# Editing a minibinder against a bacterial HEAT repeat protein

The target is a bacterial HEAT repeat domain-containing protein.

Target sequence: MAREKRESWKEIDRKRDRGRSARNRKDRRSKLERVLEDPRMKERYLREAEKLFMGAKGRPQHSKDLMAIHESYGRAKFLSAVRHYVDTYGMPDDWGALLLLLDIKNDSELVCKAIEALCELAEGKGTVERKGLKSKLRVLSLTARDPEIRETADIRLTELS

Starting binder sequence: GDEELEDLADLIAGALWDIFQRAFIRTWRRIAARLRRLAGGEGADSDEFLEFLYRIFKRIQEAFDRLMRRAIERAFEELEAQ

Folding the sequences together gives this model.
Amino acid sequence: MAREKRESWKEIDRKRDRGRSARNRKDRRSKLERVLEDPRMKERYLREAEKLFMGAKGRPQHSKDLMAIHESYGRAKFLSAVRHYVDTYGMPDDWGALLLLLDIKNDSELVCKAIEALCELAEGKGTVERKGLKSKLRVLSLTARDPEIRETADIRLTELS
Amino acid sequence: GDEELEDLADLIAGALWDIFQRAFIRTWRRIAARLRRLAGGEGADSDEFLEFLYRIFKRIQEAFDRLMRRAIERAFEELEAQ
């Protein structure tokens, strides 16, 4: 019973992986050649490749550390989980994680960096996400104890309007 | 006027975001705990399990994001119809 399930699962995974790889290879090479001819596109492509390369090298630990931010939210370990992540990987690219960072009370620099990261990601988001971010920034601009947070939120809220 | 309506829409969007984010975190905590128990002690720290766990995390997160977007969009449609 366990042997049969294990091998069937393994065969299904192999078939899926093989089918996807073959078609994408040719398209990537053609795009890469065009990207390398344009300096602005080359710089963006190298940045994306570095993210993918670092993600691939540390994927299980990165995944563990990102999940730790979500799991510790509202608990005593939250700030340390965030600081560990940021020290190791930089600011999260994850919209949900960045929104949680806005609730940090004892590190204004992290909160301001999270505001800036969210506003950058918002450029690729639709109306719903942008309105949700506006709501969060309005609350911060009115209620944050730290004046730097209030000012950063207010400036960015105006730019999003 | 239109600015007051836009401010109300923003407040509703923020409230719905908070509701769905909290629901996502509660759901994920429960699922992750179950999956870690099934994997066992050292199995729960293996690279293969962490990759599997992260794939589940992202699928659940994306499902909540879709539900949240629909709820916010519906609320905006109802607000504008008033």

All structures and binding outcomes here are computed predictions, not measurements.

## 1. L11P+L50Y

Imagine a variant that differs only by L11P+L50Y from the template, meaning the best design so far (here, the starting binder). How does its affinity compare?

Result: Predicted affinity is far lower. Binder L11 only grazes target S135, while L50 rests against target P60 and K64. The variant has no reliable pose, so its contacts are unknown. Proline may disrupt the binder's first helix, though the bulkier tyrosine could also contribute.

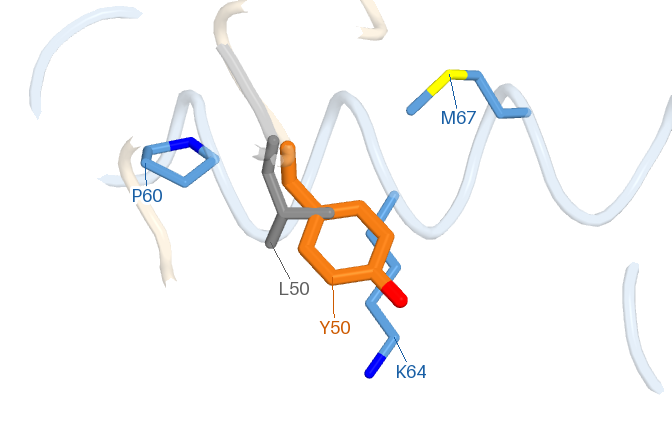
L50Y overlaid on the template's pose, with the old side chain gray, the new one orange, and target P60, K64 and M67 blue. Dashes in these pictures mark polar contacts in a single prediction; the discussion ignores those that don't recur across predictions.

## 2. L53Y+F57D

Is L53Y+F57D good or bad news for binding?

Result: Very bad news, with predicted binding falling sharply. In the template, binder L53 and F57 both meet target M67, and F57 also touches target H70. The variant cannot be placed confidently. Burying aspartate in this largely nonpolar patch is probably costly, and tyrosine may crowd it.

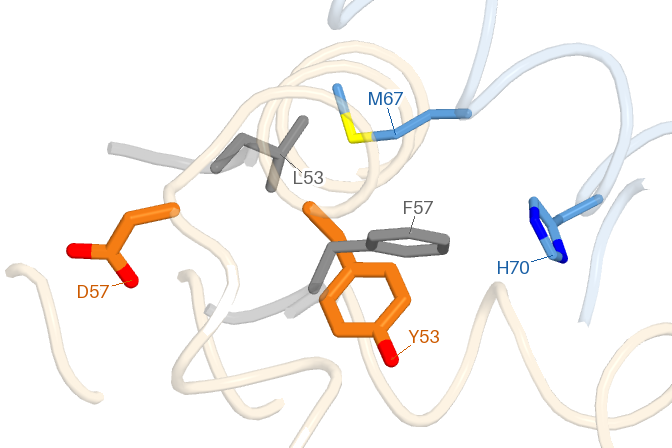
L53Y+F57D overlaid on the template's pose, beside target M67 and H70.

## 3. I25V+R36L

How is binding affected by I25V+R36L?

Result: Very negatively, in the prediction. Binder I25 sits against target Y73 and L100, and R36 forms a salt bridge with target E71. Valine has less reach and leucine has no charge, so either edit could explain why no dependable pose emerges.

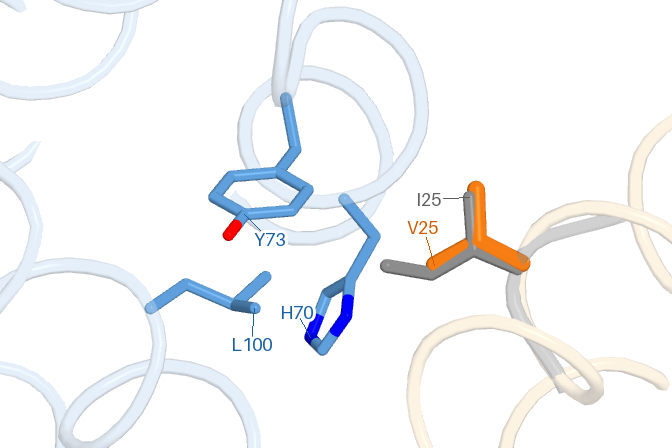
I25V overlaid on the template's pose, near target H70, Y73 and L100.

## 4. D10F+D47I

Is complex formation favored or disfavored by D10F+D47I?

Result: It is predicted to be strongly disfavored. Binder D10 makes a salt bridge with target K131 and a backbone hydrogen bond to S135, while D47 touches target P60. The variant's placement is uncertain. Losing the acid beside K131 is a plausible cause, but the two edits cannot be separated.

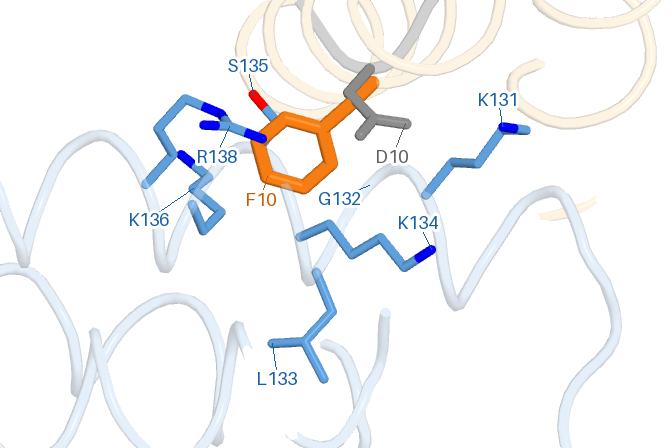
D10F overlaid on the template's pose, among target residues including K131, K134 and S135.

## 5. D7W+D47Y

Which tag fits D7W+D47Y: better, worse or tie?

Result: Worse, by a wide predicted margin. Tryptophan cannot keep binder D7's salt bridge with target R138, and tyrosine puts a large ring where D47 meets target P60. Lost charge pairing or crowding could be responsible, though there is no trustworthy pose to inspect.

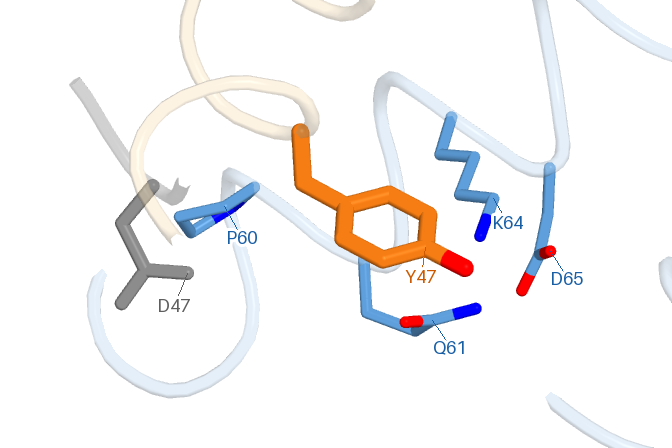
D47Y overlaid on the template's pose, near target P60, Q61, K64 and D65.

## 6. M68Y+I72A

Suppose the template changes only by M68Y+I72A. How does its affinity compare?

Result: Predicted affinity is far higher, and this variant becomes the template. In the binder's third helix, M68 has no steady target contact, whereas Y68 lies against target V128 and hydrogen-bonds to its backbone. A72 still touches V128, as I72 does.

Binder A9 and D10 gain packing against target K131, although D10 loses its hydrogen bond to S135. The smaller alanine may let the helices settle closer while tyrosine adds contact, but the credit belongs to the pair.

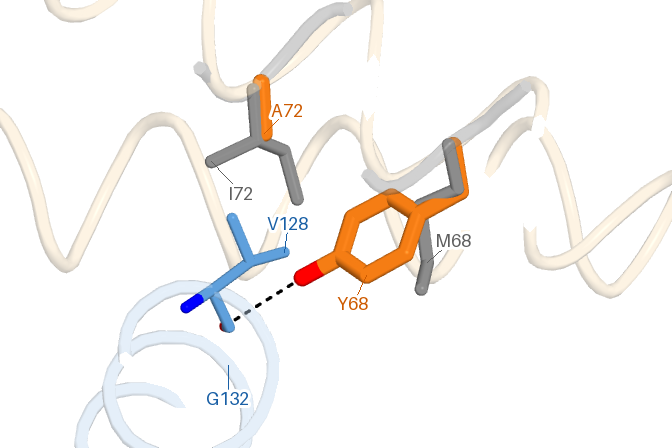
M68Y+I72A beside target V128 and G132.

## 7. A9E+E51R

What sort of news is A9E+E51R for binding?

Result: Bad news, as predicted binding suffers greatly. In the template, binder A9 touches target K131 and E51 touches target P60. The variant yields no convincing pose. Glutamate should suit a neighboring lysine, so suspicion falls more on the charge reversal at binder position 51, near target R59.

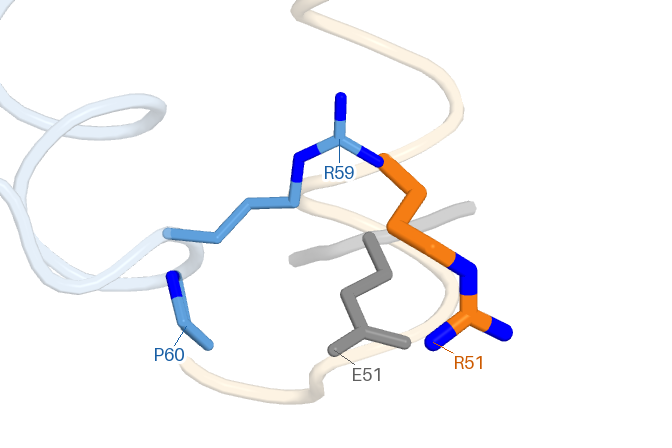
E51R overlaid on the template's pose, beside target R59 and P60.

## 8. W17F+L50Q

How does W17F+L50Q affect binding?

Result: Positively, according to the prediction, and the variant becomes the template. Binder W17 contacts target G96 and L99, whereas F17 keeps only L99. Binder Q50 just brushes target P60, K64 and M67, in place of leucine's firmer contact with P60 and K64.

Binder Y54 gains contact with target L66, but the salt bridge from binder D45 to target K64 disappears, as does Y68's hydrogen bond. These contacts do not readily explain the improvement.

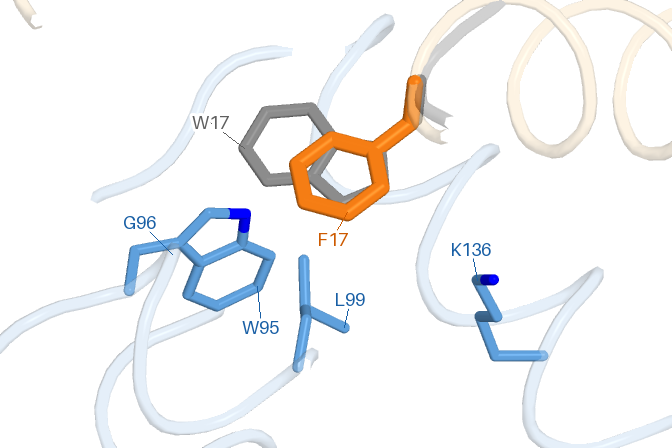
W17F beside target W95, G96, L99 and K136.

## 9. L11I+A72I

Does L11I+A72I favor or disfavor complex formation?

Result: It strongly disfavors the modeled complex. Binder position 11 still skims target S135 and position 72 still meets target V128. However, binder A9 and D10 lose their packing against target K131, and D10 also loses it against K134. This fits the idea that a small residue at 72 lets the first helix sit closer, although L11I may share the blame.

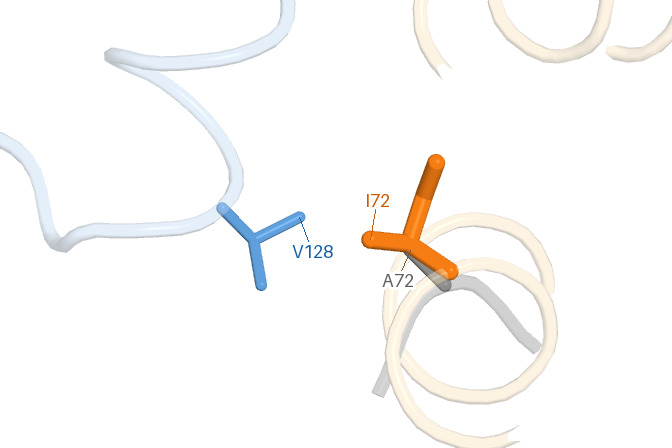
A72I beside target V128.

## 10. D10N+R29E

Should D10N+R29E be tagged better, worse or tie?

Result: Worse in predicted binding. Binder N10 stays against target K131 and K134 but lacks aspartate's salt bridge to K131. Binder E29 gains a salt bridge with target R75, giving up arginine's hydrogen bonds to the backbone of target E71 and Y73.

Elsewhere, binder E6 switches from target K131 to K134, and I25 loses target L100. Replacing a like-charge pairing with an attraction apparently does not repay these losses.

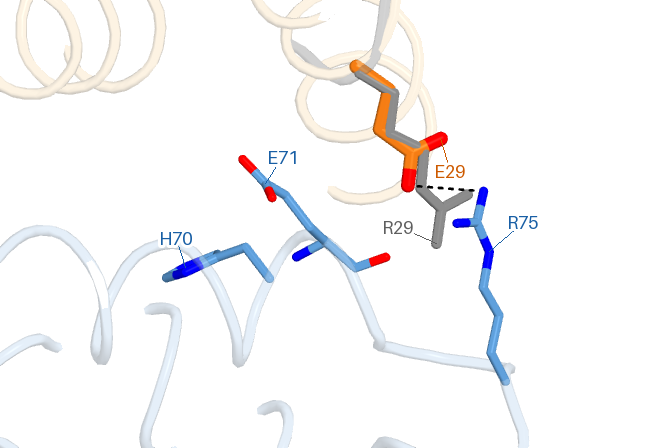
R29E near target H70, E71 and R75, with the template overlaid on the variant's pose.

## 11. L53Y+Q61T

Picture the template with only L53Y+Q61T changed. How does its affinity compare?

Result: Computed affinity is much lower. Binder L53 contacts target M67, and Q61 hydrogen-bonds to target D94. The variant has no reliable placement. Tyrosine may be too large beside M67, consistent with variant 2, and threonine may be too short to reach D94.

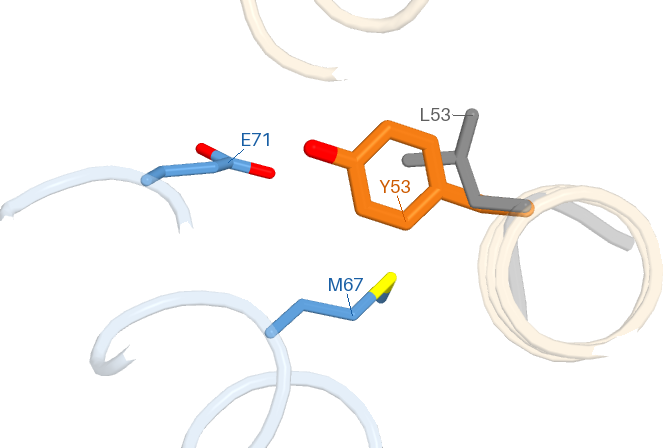
L53Y overlaid on the template's pose, beside target M67 and E71.

## 12. F24R+E51R

Is F24R+E51R good, bad or neutral news for binding?

Result: Bad news, with a large predicted drop. Binder R24 hydrogen-bonds to target H70, which F24 hardly reaches, while R51 nearly loses glutamate's contact with target P60. Binder F17, I25 and R29 gain packing against target K136, H70 and E71, respectively.

Meanwhile, the packing of binder A9 and D10 in the target's K131 and K134 region is lost, as in variant 9. That loss or the positive charge at 51 may outweigh the gains.

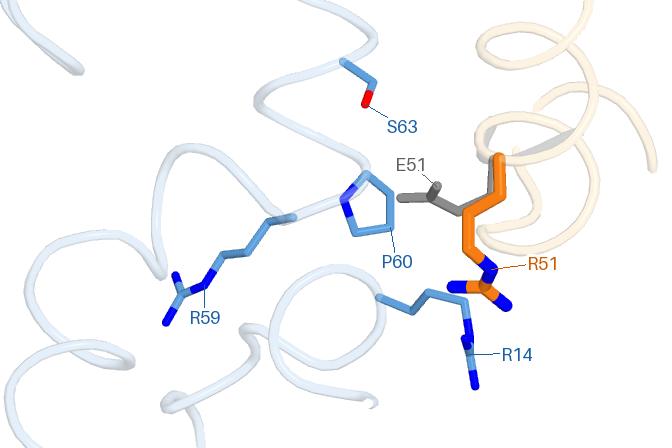
E51R with target R14, R59, P60 and S63.

## 13. I25M+A72Q

What does I25M+A72Q do to binding?

Result: It is predicted to weaken binding greatly. Binder I25 nestles against target Y73 and L100, and A72 against target V128. No confident arrangement emerges for the variant. Glutamine may restore unwelcome bulk at 72, and flexible methionine may fit less snugly than branched isoleucine.

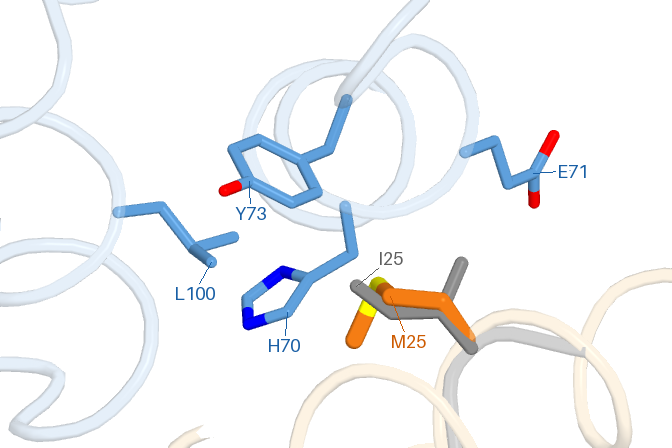
I25M overlaid on the template's pose, near target H70, E71, Y73 and L100.

## 14. F24I+E51K

Is complex formation favored or disfavored by F24I+E51K?

Result: Heavily disfavored, in the prediction. Binder F24 has only glancing contact with target H70, and E51 lies against target P60. The variant's pose is unresolved. A positive residue at 51 again accompanies a large loss, suggesting repulsion from target R59, though replacing F24 could also disturb the binder's own packing.

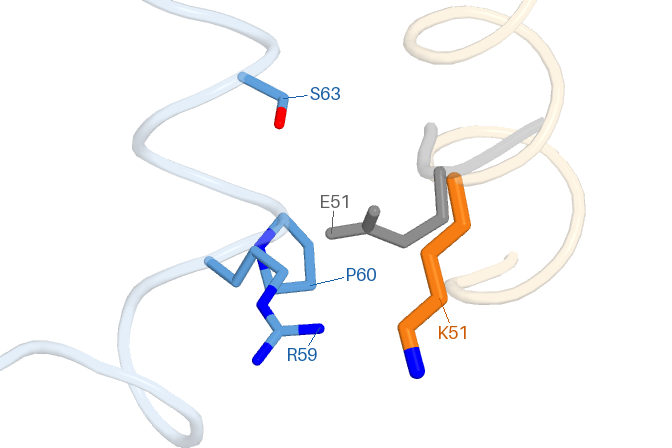
E51K overlaid on the template's pose, beside target R59, P60 and S63.

## 15. A9E+F17W

Which tag suits A9E+F17W: better, worse or tie?

Result: Better in predicted binding, so this variant becomes the template. Binder E9 keeps alanine's contact with target K131 and adds a salt bridge to it. The restored W17 spreads across target W95, G96 and L99, where F17 reaches only L99.

Both edits plausibly help, though neither is tested alone. The outcome also strengthens the suspicion that E51R is the problem in variant 7.

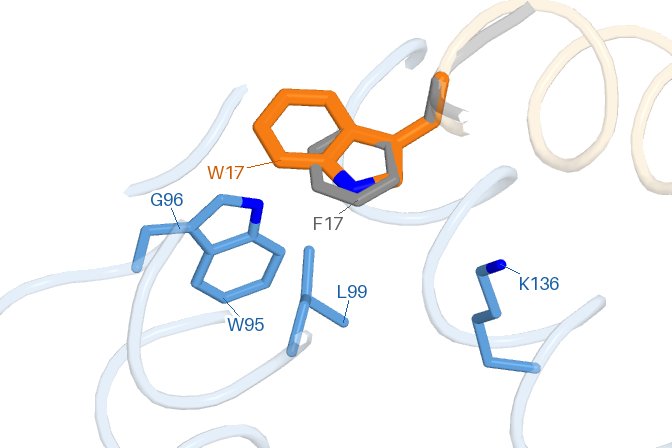
F17W beside target W95, G96, L99 and K136.

## 16. L11F+R29Q

Imagine a variant that differs from the template only by L11F+R29Q. How does its affinity compare?

Result: Predicted affinity is lower. Binder F11, like leucine, scarcely meets target S135. Binder Q29 keeps the hydrogen bonds to the backbone of target E71 and Y73, and lies against E71 and R75 without arginine's like charge. Farther away, binder Y54 loses target L66. The contacts at the edited positions offer no clear explanation.

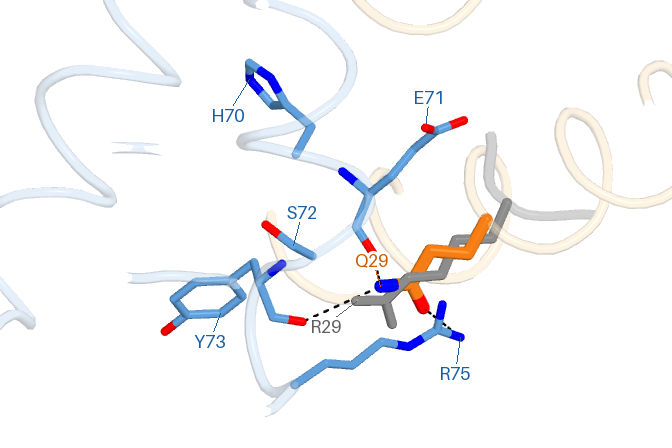
R29Q beside target H70, E71, S72, Y73 and R75.

## What the predictions favor

The best design overall is variant 15, which is predicted to bind far better than the start and has a confidently modeled interface. It carries A9E+L50Q+M68Y+I72A, with position 17 back to tryptophan.

Final binder sequence: GDEELEDLEDLIAGALWDIFQRAFIRTWRRIAARLRRLAGGEGADSDEFQEFLYRIFKRIQEAFDRLYRRAAERAFEELEAQ

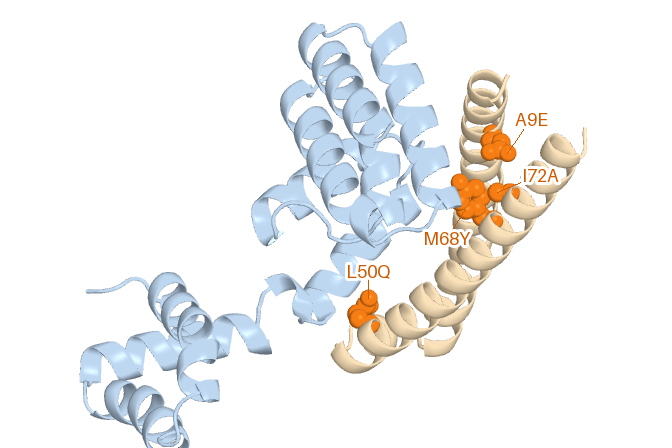
The whole final complex, with the target pale blue, the binder pale orange, and side chains that differ from the start as orange spheres.

Because every variant pairs two edits, preferences at single positions are inferences. On the binder's first helix, the predictions favor acids at 6, 7, 9, 10 and 18, facing target K131, K134, K136 and R138. They also favor an aromatic residue at 17 over target L99, and isoleucine at 25 against target Y73 and L100. Binder W28, R29 and R36 hold the region around target E71 through packing, hydrogen bonding and charge pairing.

On the third helix, they favor tyrosine at 68 together with a small residue at 72 against target V128, flanked by binder R69 and F76. Binder L53, Y54 and F57 provide hydrophobic cover for target M67, while K58 and Q61 supply polar partners for target D94. Glutamine is accommodated at binder position 50, beside target K64.

The predictions argue against positive charge at binder position 51, bulk at 72, tyrosine at 53, aspartate at 57, and removing the acids at 7, 10 or 47. Replacements of binder L11, F24, I25 and R29 also appear only in poorer variants. Above all, they favor keeping the first helix's acidic face close to target K131 and K134.